Nanobody design against an RxLR effector from Phytophthora parasitica

The target is an RxLR effector protein from Phytophthora parasitica, or possibly one domain of it: MSKILRDLDDADEILSLYERFKPQLKALFPDFEDGMDVVRFTQMAQNAHVKEDQKLLAISAYTKYWFTKHPEVRV

The starting nanobody, numbered sequentially along its chain: QVQLQESGGGLVEAGGSLRLSCLGSGLYSSFPLVGWFRQAPGKEREFVASIWWVDGDTNYADSVKGRFTISRDNAKNTVYLQMSSLKPEDTAVYYCAGYSPLIGTVWGQGTQVTVSS

Predicted complex (target, then binder):
């Protein structure tokens, strides 16, 4: 089940990138809050008035960050 | 309803090449993470490769490193698996899978790859 999410070995790089992109997430999604659950983030992003490409980018980035930060919740 | 459709499978000689395609359609058809899995007769389904939409970061099973390449065409919502230097042990049904936090993992129907010696 969790096999598709394997090999997140570069956690420090992923977490550093997240910190750099946090202000952009807040600018794109005014309801964004640091530490949001990934399901809530995804629902928020999909309902936003944002271009579809930007939604997918944000959802993909946040999903990668979330499972890097919370490896125990994968599955 | 979300669907993933694989194509490009077939019969190929050992040492040959094939390119598999995975096309997404329907609601939530664009996935943050897409991968390929395979299942040979009598074996468990195994991971082959994956790619992140956000940065194109890829991962491969040790058994295919250097021979297979996963890639993505965002404009076409399509993920590819370029297979080279094929061996009889690569014979399997290949499945595309997409992951989204809202819906979990979605699987395609599979495409048969047969490598003759």
């Amino acid at each position: 089940m969790s096999k598709i999410l394997r090999d997140l070995d570069d956690a420090d790089e992923i977490l550093s990138l997240y910190e750099r992109f946090k202000p952009q997430l807040k600018a794109l999604f005014p309801d964004f809050e640091d530490g949001m659950d990934v399901v809530r983030f995804t629902q928020m992003a999909q309902n936003a008035h944002v271009k579809e490409d930007q939604k997918l980018l944000a959802i993909s980035a946040y999903t990668k960050y979330w499972f890097t930060k919370h490896p125990e919740v994968r599955v | 309803q979300v669907q993933l459709q694989e194509s490009g499978g077939g019969l190929v000689e050992a040492g040959g090449s094939l390119r598999l395609s995975c096309l997404g359609s329907g609601l939530y058809s664009s996935f943050p993470l897409v991968g390929w899995f395979r299942q040979a007769p009598g074996k468990e389904r195994e991971f082959v490769a994956s790619i992140w939409w956000v940065d194109g970061d890829t991962n491969y099973a040790d058994s295919v490193k250097g021979r297979f390449t996963i890639s993505r065409d965002n404009a076409k919502n399509t993920v590819y698996l370029q297979m080279s230097s094929l061996k009889p042990e690569d014979t399997a049904v290949y499945y595309c899978a997409g992951y989204s936090p809202l819906i979990g993992t979605v699987w395609g129907q599979g495409t048969q790859v047969t490598v003759s010696s």

Every structure and binding effect described here is computed, not measured.

Following S30→R/W53→M, the target is predicted to be bound about as well as by the starting design. In the binder, S30 in CDR1 rests against target L56, and W53 in CDR2 covers target L56 and L57. Neither replacement keeps a steady contact, and the pose shifts, bringing binder Y99 against target V75. The original contacts appear dispensable, and the starting design stays.

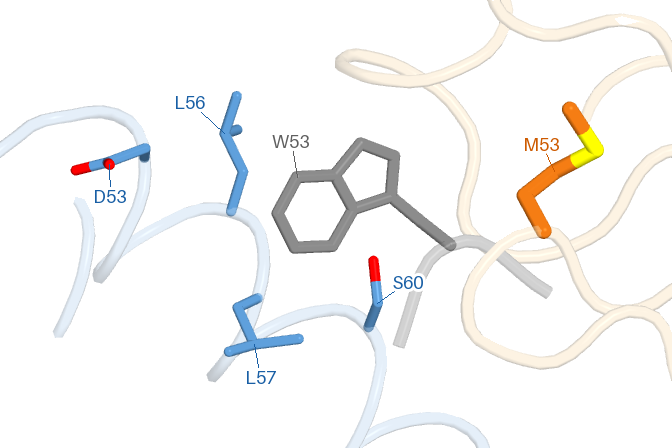
Binder W53→M near target D53, L56, L57 and S60, with the old side chain gray, the new one orange and target residues blue. Dashes in these pictures mark polar contacts in a single prediction; the description keeps to bonds found in a majority of the models.

In the next trial, W52→Y/Y99→R weakens predicted binding. Binder W52 in CDR2 lies against target T63 and K64, and Y99 in CDR3 against target T63 and F67. The variant cannot be placed reliably on the target. A smaller ring at 52 or a charge beside F67 could each be costly, but the trial cannot separate them.

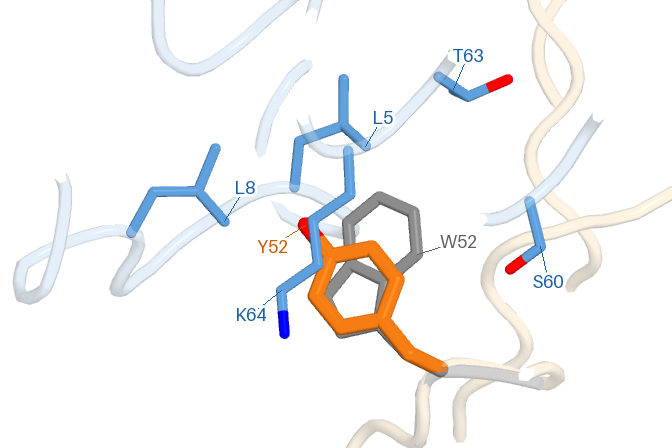
Binder W52→Y, laid onto the earlier design's pose, with target L5, L8, S60, T63 and K64.

Computed binding strength for the L33→P variant seems lower than for the starting design. Binder L33 in CDR1 has no steady target contact to lose, yet the variant finds no dependable pose. Proline restricts the backbone and removes an amide hydrogen, so it may distort the loop.

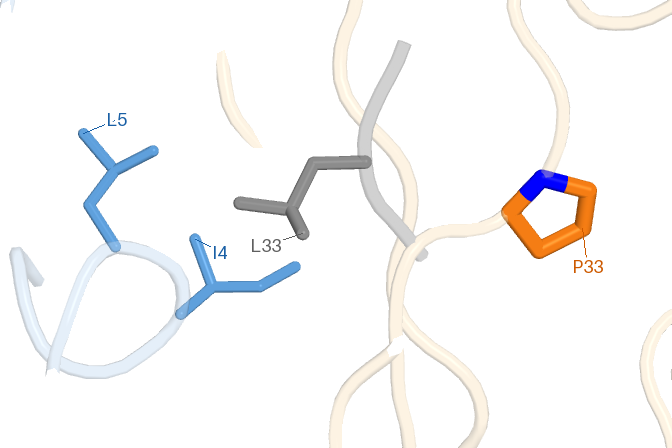
Binder L33→P, laid onto the earlier design's pose, with target I4 and L5.

Swap in F31→I/Y99→L and the binder is expected to bind much like the starting design. Binder position 31 in CDR1 only grazes target L56 with either residue. At 99, leucine trades tyrosine's contacts with target T63 and F67 for one with L5, while binder N59 reaches target R6. The new packing may offset the old, and the pair is not kept.

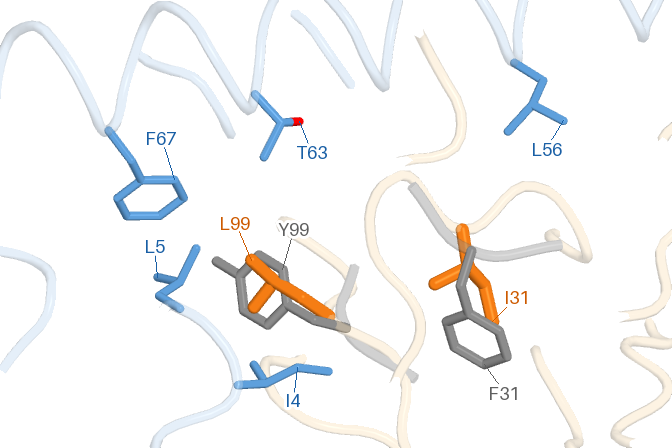
Binder F31→I/Y99→L with target I4, L5, L56, T63 and F67.

For Y99→I alone, predicted affinity is compromised. The binder's ring on target T63 and F67 is gone, and no reliable pose emerges. Since leucine is tolerated here, at least alongside F31→I, hydrophobicity alone seems insufficient. Isoleucine branches next to the backbone and may fit less well.

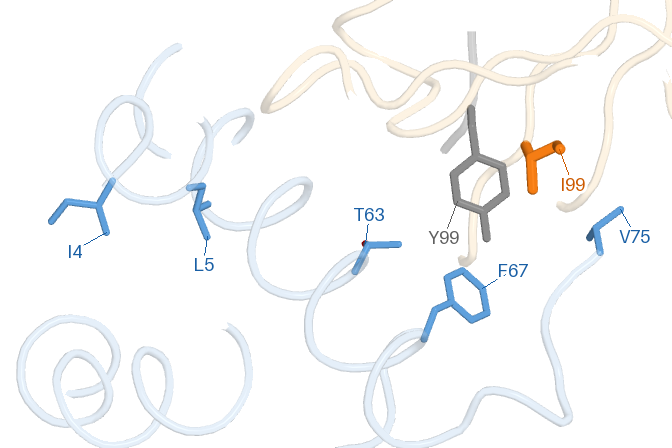
Binder Y99→I with target I4, L5, T63, F67 and V75.

Carrying P101→A, the modelled complex appears about as stable as the starting one. Binder P101 in CDR3 sits against the helical target residues V38, T42 and T63, whereas alanine touches V38 and V39. Binder W53 also moves from target L57 to S60. A small nonpolar side chain seems enough at 101, but with no gain, proline stays.

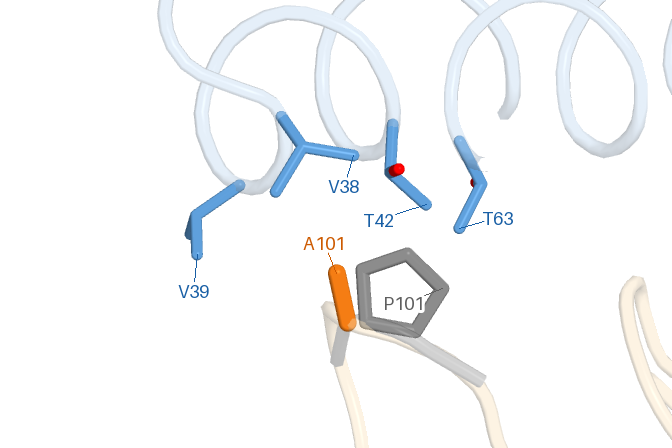
Binder P101→A with target V38, V39, T42 and T63.

Following V34→L, predicted binding stays about level with the starting design. Neither side chain at this CDR1 position holds a steady contact with the target. Binder W53 picks up target S60 and binder Y99 picks up target V75, to no evident benefit, and valine is retained.

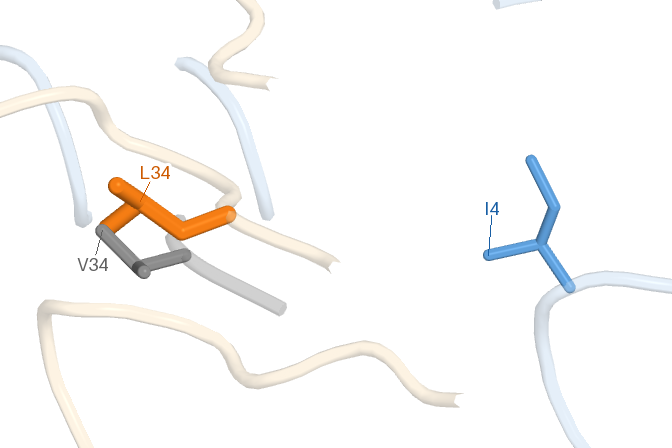
Binder V34→L with target I4.

S30→K/P32→V improves predicted binding by a large margin. Binder P32 lies against target L56 and S60, with a backbone hydrogen bond to S60. Valine gives up that bond and sits further along the helix, against I59, S60 and T63, where its methyl groups can meet nonpolar surface. Binder K30 merely brushes target L56, which serine contacted more closely.

The interface rearranges too. Binder framework residue F37 reaches target S2, and binder Y99 reaches target V75. Binder W53 releases target L56 and L57, while binder V54 gains L56 and loses A61. Valine's packing is a plausible cause of the gain, but this trial isolates neither substitution. Both are carried forward in what is now the best design so far.

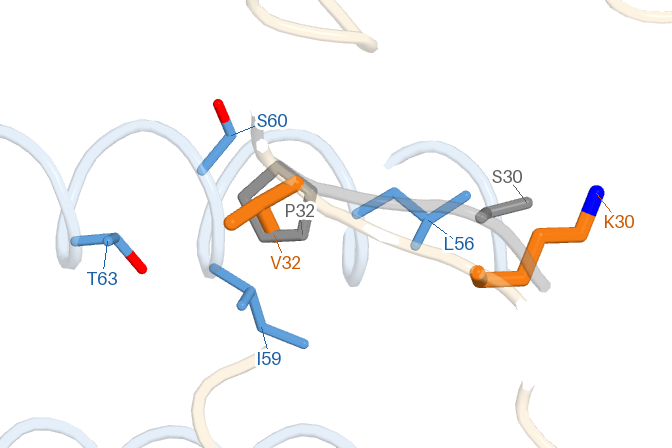
Binder S30→K/P32→V with target L56, I59, S60 and T63.

Binding strength for the V32→T/Y99→F variant is predicted to be far lower than for the best design so far. Binder V32 contacts target I59, S60 and T63, and binder Y99 now contacts target I4, F67 and V75. The variant has no trustworthy pose. Threonine puts a hydroxyl where a methyl was packed, and phenylalanine removes tyrosine's hydroxyl. Either change, or both, could be responsible.

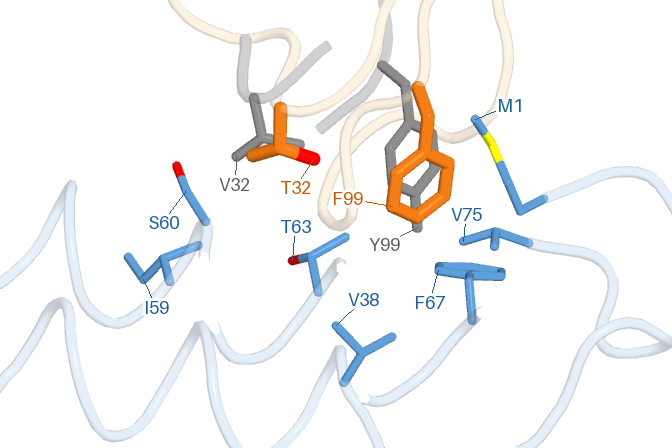
Binder V32→T/Y99→F with target M1, V38, I59, S60, T63, F67 and V75.

Swap in P101→Y and the design ends up a much weaker binder in the prediction. Binder P101 nestles against target V38, T42 and I59, and with tyrosine no convincing pose is found. Given the earlier tolerance of alanine, the likelier problem is too little room for a large ring, rather than a strict need for proline.

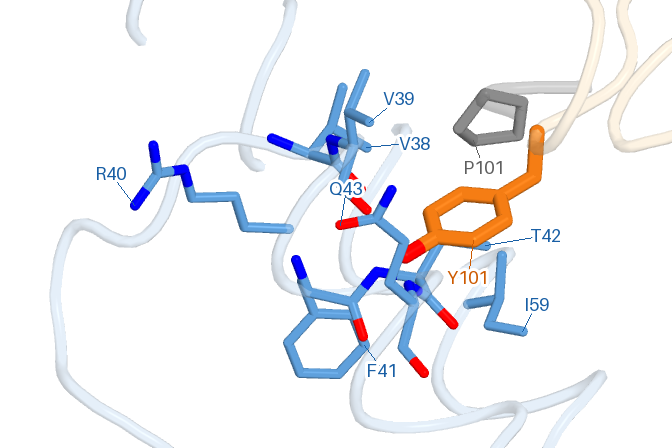
Binder P101→Y, laid onto the earlier design's pose, with target V38 through Q43 and I59.

With G35→H, expected affinity is severely compromised. Binder G35, at the end of CDR1, lies just within reach of target I4, and the histidine variant cannot be positioned with confidence. Having no side chain, glycine may leave space that the target's N-terminal segment or the binder's own neighbouring residues need.

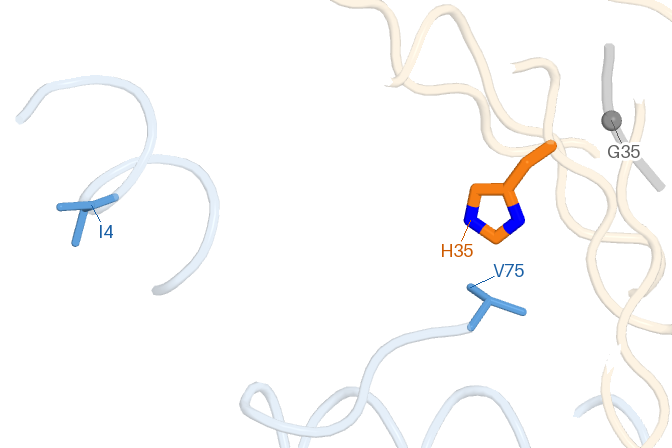
Binder G35→H with target I4 and V75.

Carrying L33→I, the computed complex appears more stable than that of the best design so far. By now binder L33 rests on target I4 and L5, and isoleucine keeps both partners, while binder P101 loses target I59. The contacts do not explain the gain. Isoleucine may fit this hydrophobic pair more closely, or favor an extended backbone that proline would disturb. I33 is carried forward.

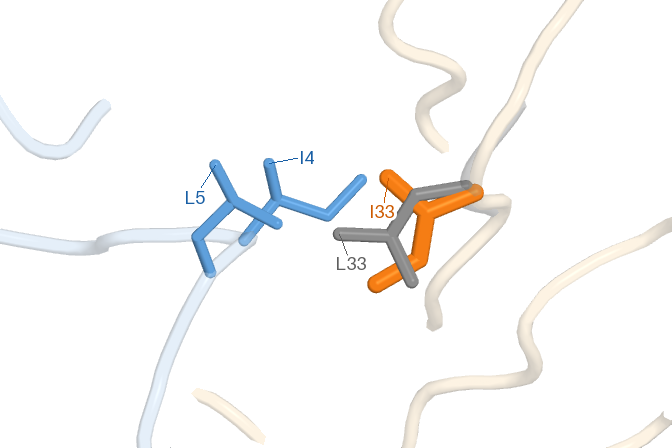
Binder L33→I with target I4 and L5.

Following S50→L/D57→F, the target is predicted to be bound far worse than by the best design so far. In CDR2, binder S50 only skims target I4, whereas leucine presses on L5. Binder D57 loses its salt bridge to target K64, and phenylalanine makes only glancing contact with D7, D10 and K64. Binder I33 also loses target I4, and binder F37 loses target S2 and K3. Bulk at 50 may displace the target's N-terminal segment, though the lost charge pair could contribute.

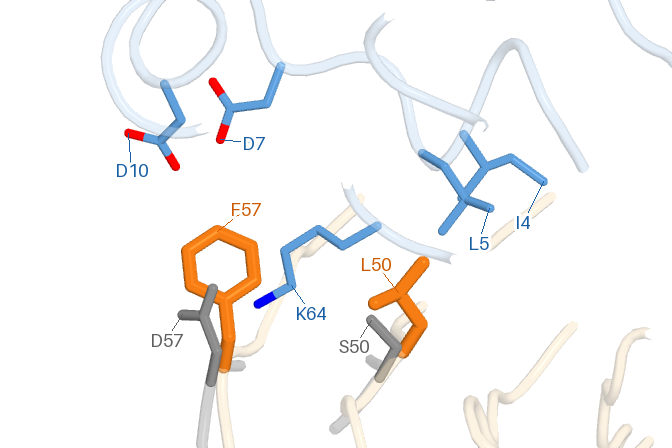
Binder S50→L/D57→F with target I4, L5, D7, D10 and K64.

D55→W improves predicted binding. Binder D55 in CDR2 forms a salt bridge with target K64, whereas tryptophan spreads across L57, S60, A61 and K64. Binder D57 loses its bridge to K64 as well, and binder W52 and V54 release target T63 and S60, respectively. Meanwhile binder N59 gains target R6, Y99 regains T63 and P101 regains I59. Covering this helix face with a broad ring seems worth more than the charge pairs, probably because exposed salt bridges compete with water. W55 is carried forward.

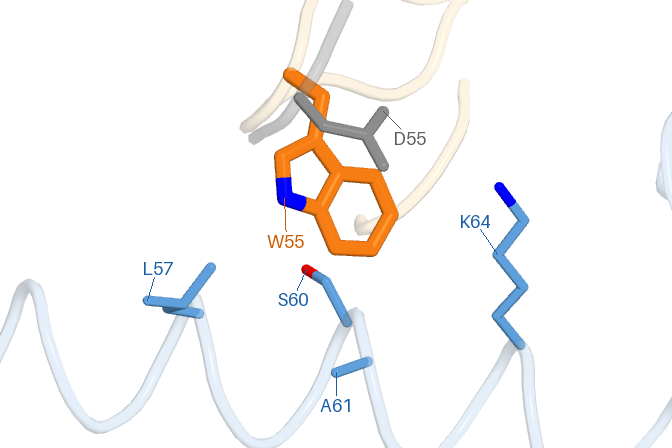
Binder D55→W with target L57, S60, A61 and K64.

Modelled binding strength for the K30→S reversion seems lower than for the best design so far. Neither residue at binder position 30 touches the target steadily. Elsewhere, binder N59, Y99 and P101 lose the contacts they just gained, while binder W52 and V54 recover theirs and W55 hydrogen-bonds to target S60. Lysine thus appears to help indirectly, perhaps through loop shape or long-range electrostatics. Charge alone is not an established explanation, since arginine brought no gain in the earlier pairing with W53→M. K30 stays.

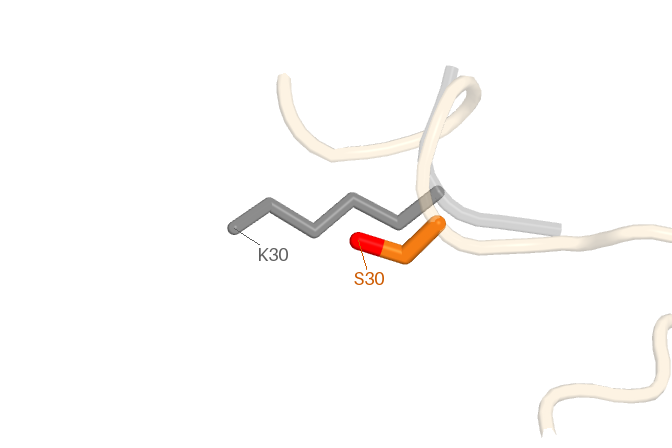
Binder K30→S, with no target residue close enough to be drawn.

Swap in S50→T and the binder is expected to end up far weaker. Threonine turns serine's light touch on target I4 into firm contact, but the binder's F37 loses target S2, and its F47 and N59 lose target R6. As in the leucine variant, a larger residue at 50 accompanies a looser hold on the target's N-terminal segment. Even one extra methyl group seems to crowd it.

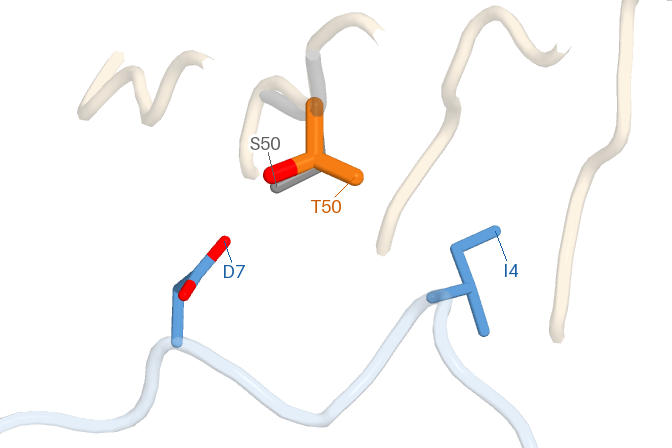
Binder S50→T with target I4 and D7.

For W53→M/I103→S, predicted affinity is reduced. Binder W53 now only grazes target L56, and methionine makes no steady contact. Position 103 in CDR3 has none with either residue. Binder S29 gains target L56 and binder V54 gains target S60, while binder N59 loses target R6. These shifts offer no clear explanation, and the pair is not kept.

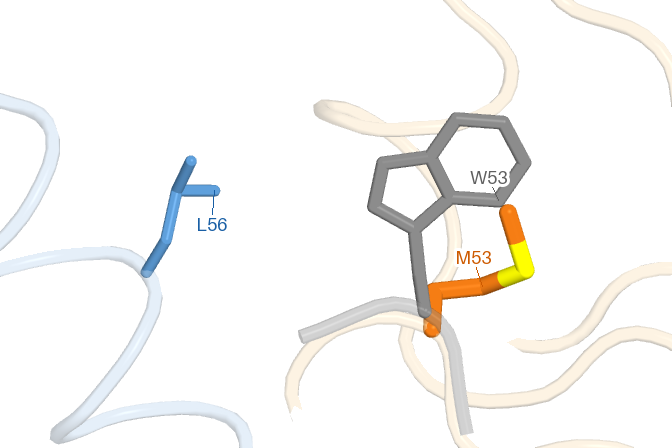
Binder W53→M, from the W53→M/I103→S variant, with target L56.

Carrying I103→S alone, the complex appears in the model about as stable as that of the best design so far. Neither side chain engages the target steadily, although binder Y99 gains target I4. The position tolerates a small polar residue without benefiting from it, so isoleucine stays.

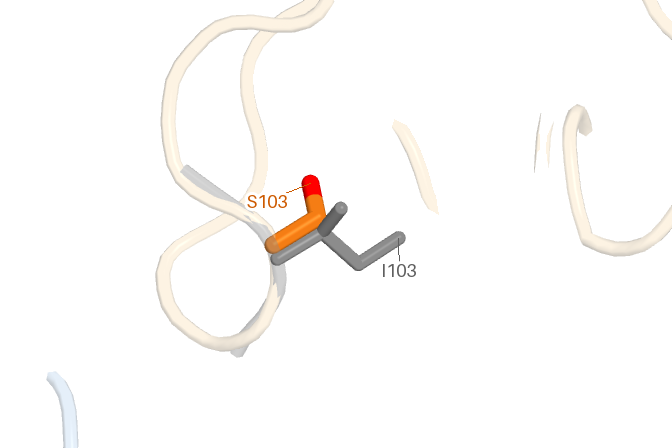
Binder I103→S, with no target residue close enough to be drawn.

Following W53→M alone, the target should be bound about as well as by the best design so far, according to the prediction. Only the binder's faint contact with target L56 disappears, and tryptophan is retained. With each substitution tolerated separately, the decline with W53→M/I103→S may reflect small costs adding up, or uncertainty in the prediction.

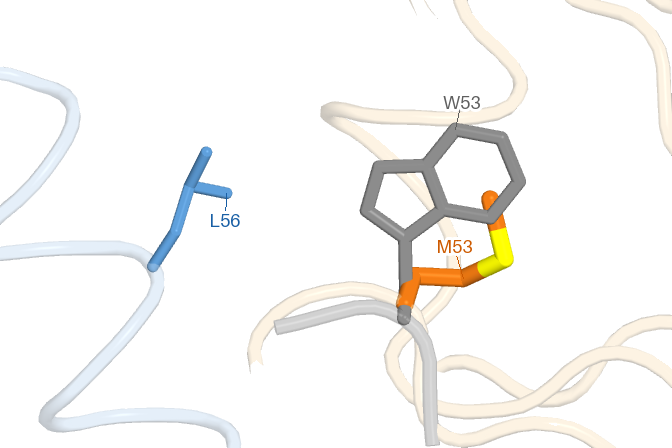
Binder W53→M with target L56.

The best design overall carries S30→K/P32→V/L33→I/D55→W. It is predicted to bind far better than the starting design, with moderate confidence in the modelled interface.

Its sequence is: QVQLQESGGGLVEAGGSLRLSCLGSGLYSKFVIVGWFRQAPGKEREFVASIWWVWGDTNYADSVKGRFTISRDNAKNTVYLQMSSLKPEDTAVYYCAGYSPLIGTVWGQGTQVTVSS

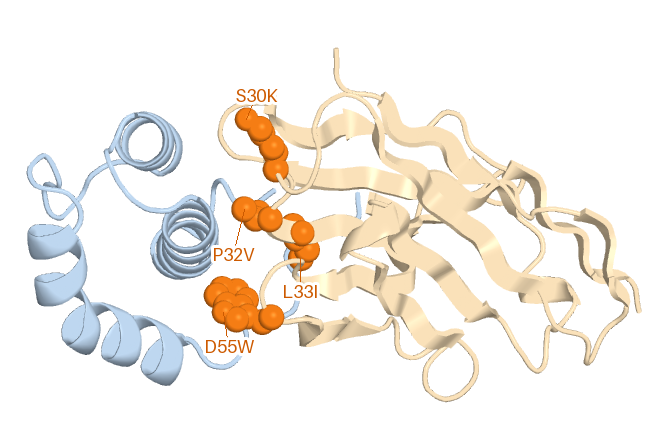
The whole final complex, with the target pale blue, the binder pale orange and the side chains that differ from the start as orange spheres.

The predictions favor a binder that covers the target's helical surface while holding its N-terminal segment. On the helix running from target L56 to F67, they favor compact nonpolar residues and a broad aromatic ring: binder V32 against I59 and S60, V54 against L56 and L57, and W55 across L57, S60, A61 and K64, in preference to a salt bridge. Binder Y99 meets target T63, F67 and V75, and no replacement tried improves on it. Binder P101 and L102 cover the patch around target V38, T42 and Q43, where 101 should stay small.

Along the N-terminal segment, the predictions favor isoleucine at binder 33 against target I4 and L5. The framework aromatics F37 and F47 lie along target S2 to R6, with a backbone hydrogen bond from F47 to S2. Binder W52 contacts target L5, D7 and K64 and hydrogen-bonds to D7, while binder N59 meets target R6 and D7. The individual value of these supporting residues is untested. Lysine is preferred to serine at binder 30 despite making no steady contact.

The predictions argue against enlarging binder G35 or S50, and against proline at 33, isoleucine at 99 or a large ring at 101. They also disfavor the pairs W52→Y/Y99→R, V32→T/Y99→F and W53→M/I103→S, even though the substitutions in that last pair are tolerated singly.